User: The target is a YopX protein domain-containing protein from Campylobacter, possibly a single domain of it: MTTQEKIKVMQAYTRGEEIERRSANCEEDEWAFAGLPVWNWEKFEYRIKPKEPKFKVGDEIVCKSSRGIANPEVWCVGSPVIEGIDPDDFINVDDVLWYWEYQDVDGVWERTNARYTKSDLSKEVLGPNERETAMPLYALGFRLPEKIGE

The starting design is an 84-residue minibinder: MSEAERRRRQQNIMNGVGQLAMELKGEAASREALKRSEEFRDLVEAGWRMLAVYMPGITEAQMRDVLERALENPAYIDEWLAMN

Predicted complex (target, then binder):
Amino acid sequence: MTTQEKIKVMQAYTRGEEIERRSANCEEDEWAFAGLPVWNWEKFEYRIKPKEPKFKVGDEIVCKSSRGIANPEVWCVGSPVIEGIDPDDFINVDDVLWYWEYQDVDGVWERTNARYTKSDLSKEVLGPNERETAMPLYALGFRLPEKIGE
Amino acid sequence: MSEAERRRRQQNIMNGVGQLAMELKGEAASREALKRSEEFRDLVEAGWRMLAVYMPGITEAQMRDVLERALENPAYIDEWLAMN
């Protein structure tokens, strides 16, 4: 690393960004969080912690602007870096509020009386056998959780 | 921010820029050539701007003086931190 590159890492730390370190000349070592870097460039390499990708390959996502729209377009993530979109405009389908269709204990198809995320549905609304049959009703559209929609 | 945390941040900045000054010294043809170099000027300015977050009264000239003295005696960084 050049002196200028090292300065940029120190400046980032001063601004409050997270720093990672690993042993110098040991590229096989994993990067670890350095909460209080001592700036020993002979013993360590330092970097600004890379931002983790918001979505992983295989995730199903919707555009936040599609909230309330019947049958919103669902995208499947094909790579960790999604070109041509702003990740902040999208959200995982598991993290939005859907109405759900499910089979009750008698095998009758029912619909939830409110929207739930997949996690809340499984933990707070449906029993084990019912949650295995649960399917989101895309035709009724989704809403954003209050925390995200604010 | 606590006074203890502020002092740790000041120490962190000064130790970091001090080490970079020593690296530049090891690469320079002479200390006088280093002091005139663009690399040293950039280090002084960056160190000053970082330290000014925690010591608003610090000047670029004061930062340069500290780092120039540290080129002759690296222990000066610790002495300066104790005085300030």

Where do they meet?

Model: The target offers a helical face (Thr3, Gln4, Lys6, Ile7, Met10, Gln11, Tyr13 and Thr14) beside a loop running from Leu36 to Glu42. The binder meets it with helices 1 and 3. Every structure and binding outcome here is computed, not measured.

User: With the start as the working design, what do V17W and D42T do?

Model: The modelled interaction gets far weaker, and the binder has no reliable placement. Its Val17 on helix 1 only grazes target Met10, so tryptophan may be too large there. Its Asp42 on helix 3 hydrogen-bonds to target Gln4, a link threonine may not keep.

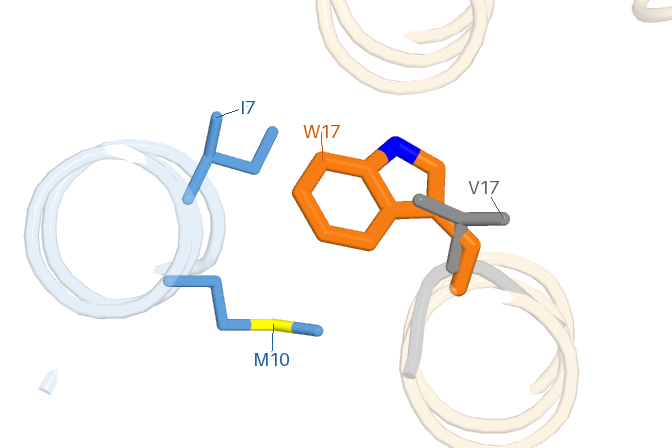
V17W, with the old side chain gray, the new one orange, and target Ile7 and Met10 blue. Only one of the repeated predictions is pictured each time, with dashes for its possible hydrogen bonds; the text goes by what most predictions agree on, which may be fewer bonds.

User: What about Q19V with L20F?

Model: The calculation strongly disfavors this variant and settles on no clear pose. In the working design, helix 1 rests Gln19 against target Asn40 and Leu20 against target Lys6. Valine suits helices less well than glutamine, and a rigid phenyl ring may not fit leucine's space.

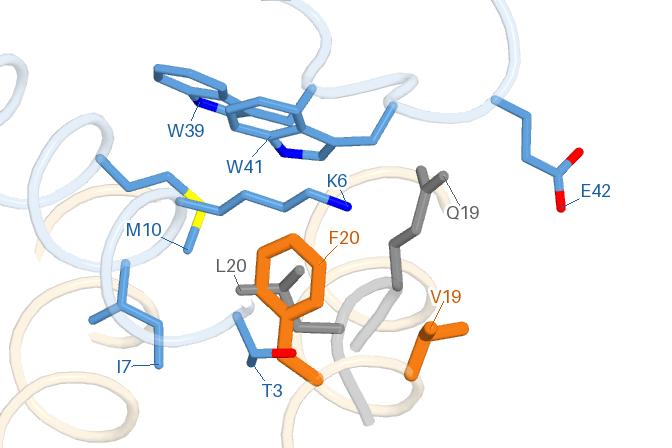
Q19V and L20F near target Lys6, Ile7, Trp39 and Trp41.

User: And L20V with L43Q?

Model: This pair is computed to be very unfavorable, leaving the docking uncertain. Binder Leu20 and Leu43, the latter on helix 3, cover target Lys6 and Ile7 respectively. Shortening one and making the other polar plausibly erodes a shared nonpolar patch.

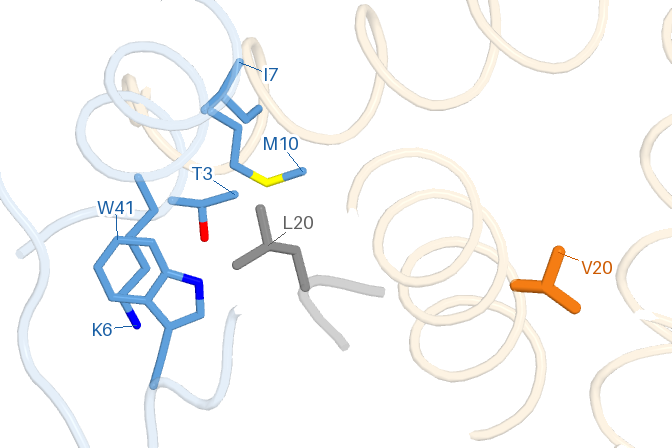
L20V overlaid on the earlier pose, beside target Lys6, Ile7 and Trp41.

User: How do R9Y and G16F fare?

Model: The modelled interaction gets weaker. On helix 1, Tyr9 trades arginine's contacts with target Tyr13 for target Leu36 and Val38. Binder Phe16 lies against target Met10, Trp39 and Trp41, where glycine made little contact. However, the binder shifts, and its Asn12 loses hydrogen bonds to target Pro37 and Trp39. The added bulk may push it out of register.

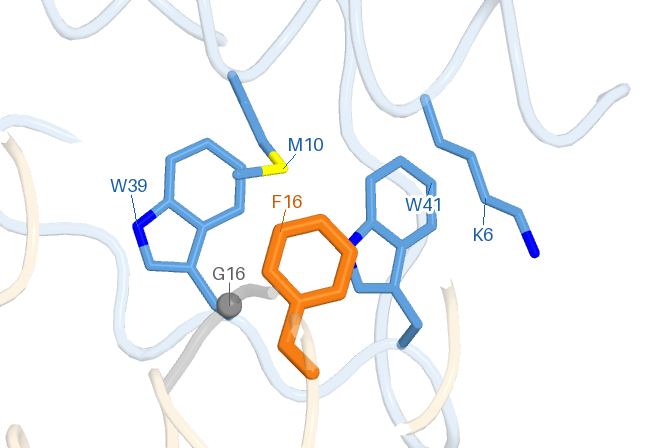
G16F among target Lys6, Met10, Trp39 and Trp41.

User: What happens with N12M and L24Y?

Model: Predicted binding is about unchanged, so the working design stays. Binder Met12 gives up asparagine's hydrogen bonds but lies against target Tyr13, Leu36 and Pro37, while binder Tyr24 meets target Thr3 as leucine did. New packing may offset the lost polar links.

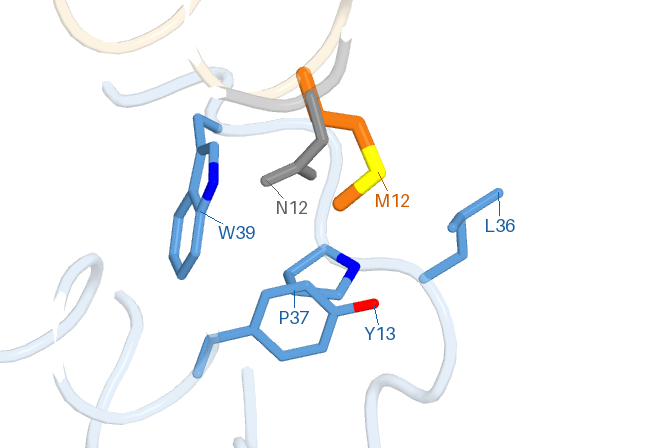
N12M beside target Tyr13, Leu36, Pro37 and Trp39.

User: What of L24I plus L43R?

Model: They are heavily disfavored by the calculation, with no dependable complex. Arginine puts a charge where binder Leu43 covers target Ile7, which is probably costly, though branched isoleucine could also fit poorly beside target Thr3.

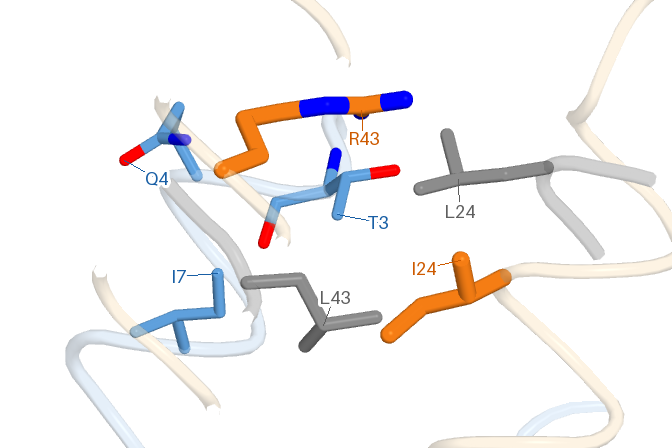
L24I and L43R superimposed on the earlier pose, with target Thr3, Gln4 and Ile7.

User: And Q19R with M50Y?

Model: The modelled interaction becomes much weaker, and the pose is unresolved. Binder Met50 on helix 3 fits against target Met10, Gln11 and Thr14, a surface that stiff tyrosine may not follow. The new charge near target Asn40 could contribute too.

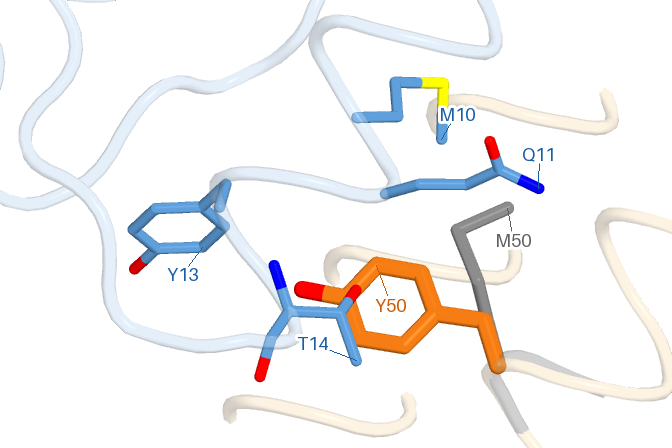
M50Y placed on the earlier pose, near target Met10, Gln11, Tyr13 and Thr14.

User: How about Q19Y and L24S?

Model: This variant is computed to be unfavorable. Binder Tyr19 leans on target Trp41 instead of Asn40 and hydrogen-bonds to the backbone of target Glu42. Binder Ser24, however, hardly reaches target Thr3, and losing leucine's packing may outweigh those gains.

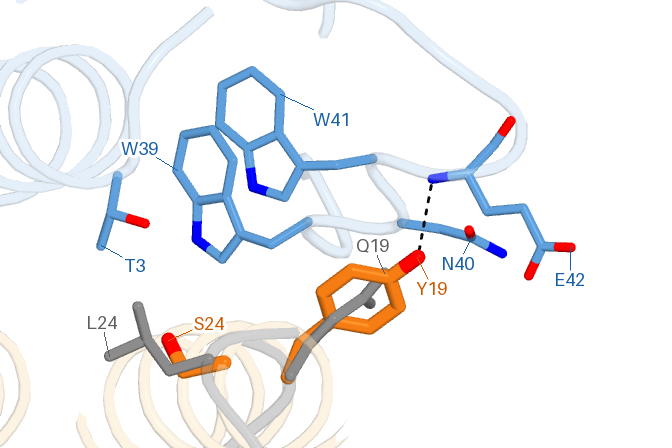
Q19Y and L24S with target Thr3, Asn40, Trp41 and Glu42.

User: What do L24H and M50D give?

Model: A far weaker modelled interaction, without a trustworthy pose. Aspartate is short and costly to bury, so it seems a poor replacement for methionine against target Met10. Its effect cannot be separated from that of histidine beside target Thr3.

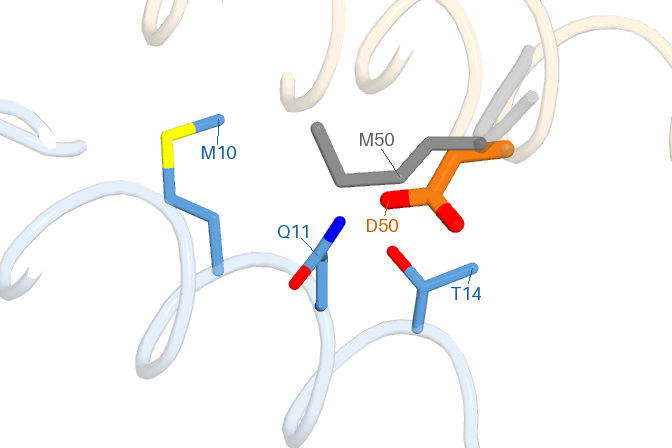
M50D overlaid on the earlier pose, facing target Met10, Gln11 and Thr14.

User: And L20E with E23D?

Model: The calculation strongly disfavors them and cannot place the binder reliably. In the working design, Leu20 packs against target Lys6 while Glu23 forms a salt bridge with it. The substitutions remove the nonpolar partner and shorten the acidic one, perhaps spoiling both contacts.

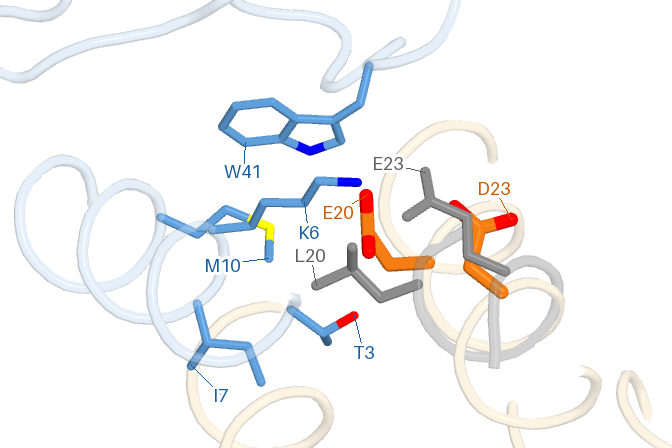
L20E and E23D around target Thr3, Lys6 and Ile7.

User: What about L20S with L43E?

Model: These are computed to be very unfavorable, and no clear binding mode emerges. Both binder leucines become polar, which probably strips the cover from target Ile7 and the carbon chain of target Lys6.

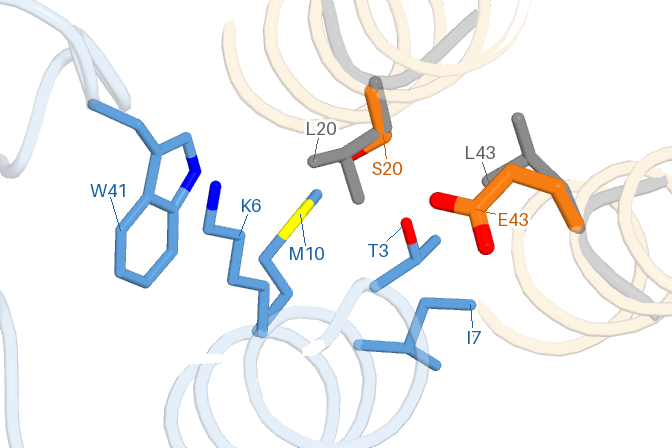
L20S and L43E set on the earlier pose, near target Lys6, Ile7 and Met10.

User: How do Q19S and L20K compare?

Model: The modelled interaction gets much weaker, with the arrangement uncertain. Binder Lys20 may repel target Lys6, and serine may be too short to reach target Asn40 as glutamine does.

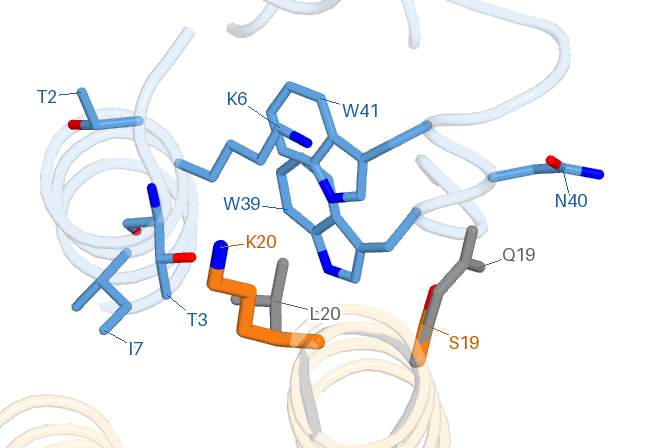
Q19S and L20K superimposed on the earlier pose, with target Lys6, Asn40 and Trp41.

User: And I13Q with L20D?

Model: This variant is sharply disfavored by the calculation and lacks a credible pose. Binder Ile13 on helix 1 only brushes target Met10 and Thr14. Losing binder Leu20 against target Lys6 seems the likelier cause, given the other variants there, but none changes it alone.

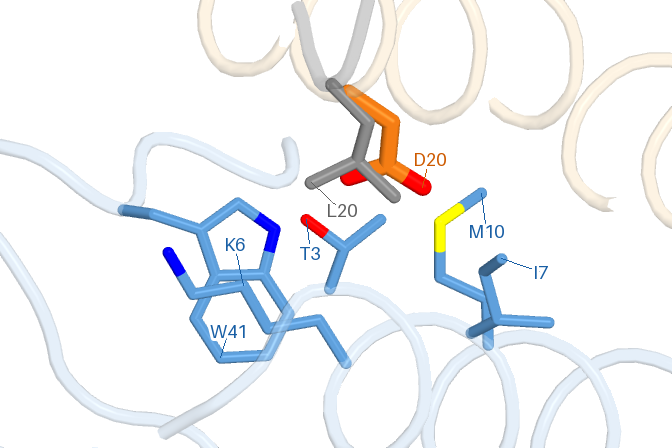
L20D placed on the earlier pose, beside target Lys6, Ile7 and Trp41.

User: What happens with V17L and R31E?

Model: The modelled interaction gets stronger, and both substitutions enter the working design. Binder Leu17 packs against target Met10, which valine scarcely reached. Position 31 on binder helix 2 has no lasting target contact either way, so leucine's reach is the likelier explanation, though it is not isolated. Elsewhere, binder Arg9 gains contacts with target Tyr13 and Leu36, while binder Asn12 loses its hydrogen bond to target Trp39.

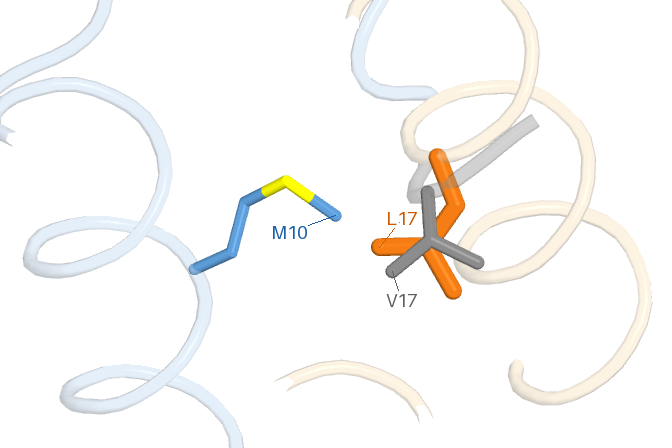
V17L next to target Met10.

User: What do E23Q and E39D do from there?

Model: They are computed to be very unfavorable. Binder Glu23 hydrogen-bonds to target Thr3 and forms a salt bridge with target Lys6, whereas glutamine offers only a hydrogen bond to that lysine. On binder helix 3, position 39 loses merely a faint touch on target Gln4, which suggests the charge pair matters more.

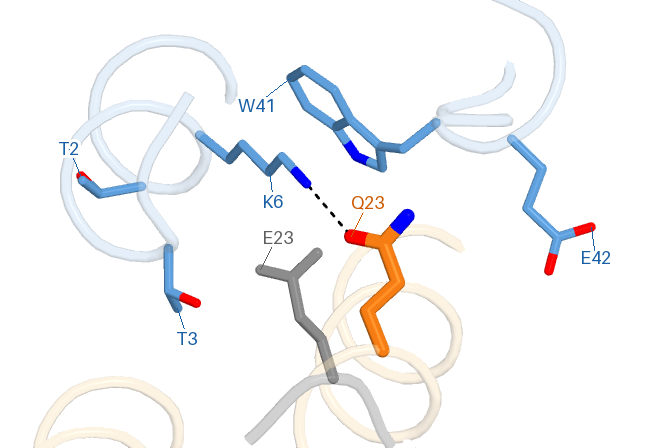
E23Q near target Thr3, Lys6 and Trp41.

User: And E27Q with A46V?

Model: The calculation favors this variant, which becomes the working design. Gln27 on binder helix 1 hydrogen-bonds to target Thr3, where glutamate had no stable contact. Val46 on binder helix 3 presses against target Met10 and Gln11, whereas alanine only skimmed the target helix. Either could supply the gain. Binder Leu20 also reaches target Trp41, although binder Asn12 loses its hydrogen bond to target Pro37.

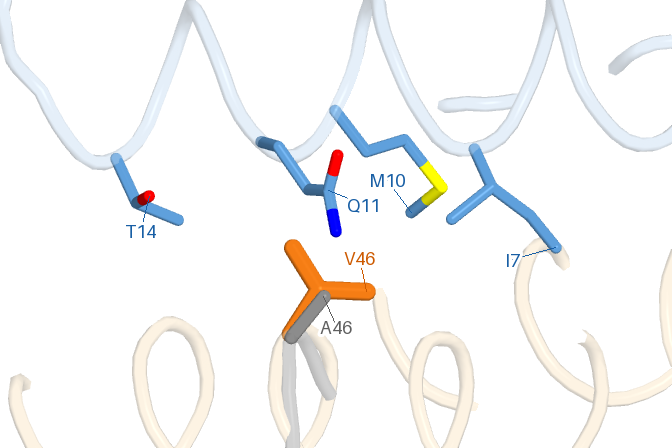
A46V, with the old binder laid onto the new pose, near target Ile7, Met10, Gln11 and Thr14.

User: How about V46A and M50L?

Model: The modelled interaction stays about level, and neither substitution is kept. Binder Ala46 loosens the contact with target Met10 and Gln11, while binder Leu50 preserves methionine's packing against target Met10, Tyr13, Thr14 and Trp39. Valine may be dispensable, or leucine may compensate for its loss.

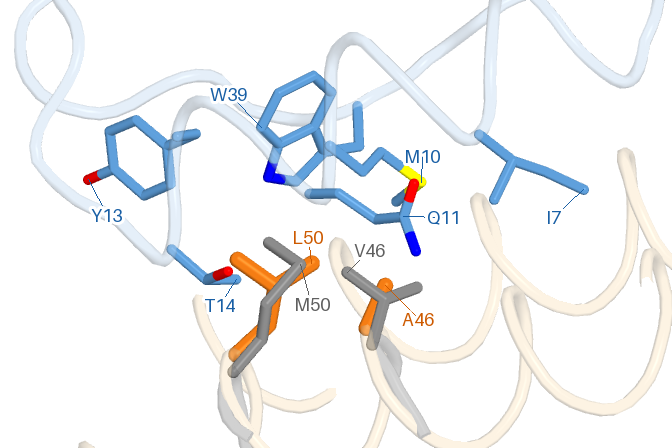
V46A and M50L facing target Met10, Gln11, Tyr13, Thr14 and Trp39.

User: What of G16E with L20V?

Model: The pair is disfavored by the calculation. Binder Glu16 lies along target Trp39, Asn40 and Trp41 and hydrogen-bonds to the last, much more contact than glycine makes. Binder Val20 keeps target Lys6 and Trp41 but trades Thr3 for Ile7. Meanwhile, binder Gln19 loses its bond to the target Trp41 backbone and binder Leu43 leaves target Ile7, losses that may outweigh the additions.

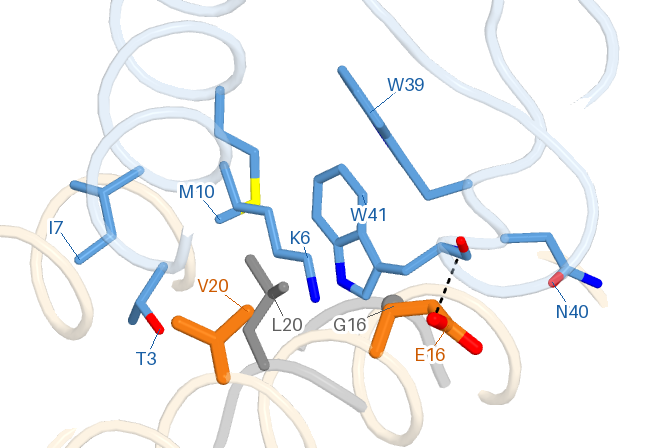
G16E and L20V among target Lys6, Ile7, Trp39, Asn40 and Trp41.

User: And L20E with D42N?

Model: The modelled interaction gets far weaker. Binder Glu20 gains a salt bridge to target Lys6 and a hydrogen bond to target Thr3, but loses leucine's contact with target Trp41. Binder Leu17 also comes off target Met10, while binder position 42 remains marginal. Polar links apparently cannot replace the nonpolar packing here.

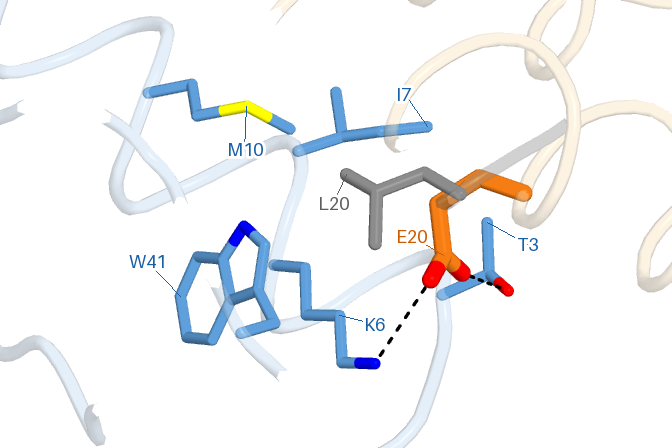
L20E beside target Thr3, Lys6, Met10 and Trp41.

User: Which design is best overall?

Model: The one carrying V17L, E27Q, R31E and A46V, whose predicted interaction is far stronger than the start's, with a confidently modelled interface: MSEAERRRRQQNIMNGLGQLAMELKGQAASEEALKRSEEFRDLVEVGWRMLAVYMPGITEAQMRDVLERALENPAYIDEWLAMN

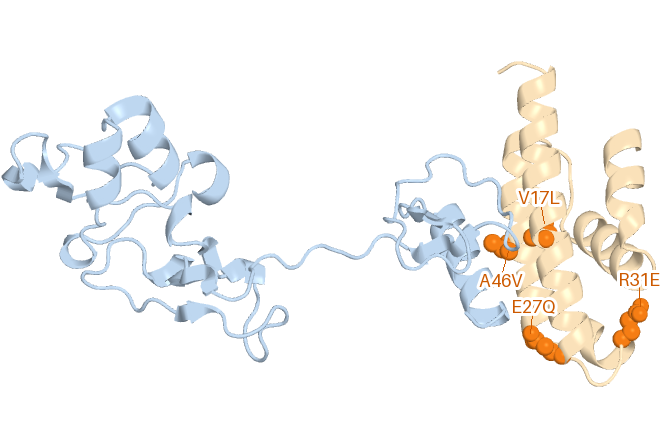
The whole final complex, with the target pale blue, the binder pale orange and the substituted side chains as orange spheres.

User: What does this target want from a binder?

Model: The predictions favor medium-sized nonpolar side chains along the target helix. Binder Leu17 meets target Met10, binder Leu20 spans target Thr3, Lys6 and Trp41, and binder Leu43 covers target Ile7. Binder Val46 and Met50 add packing around target Met10, though alanine and leucine together do about as well there.

At the rim, they favor binder Glu23 paired with target Lys6, with binder Leu24 and Gln27 meeting target Thr3. Binder Arg9, Asn12 and Gln19 engage the target loop at Leu36, Val38 and the Trp41 backbone, respectively.

Because substitutions come in pairs, individual preferences remain inferences. Still, the calculations argue against replacing binder Leu20, making positions 43 or 50 polar or charged, putting large rings at 17 or 50, enlarging Gly16, and shortening or neutralizing Glu23.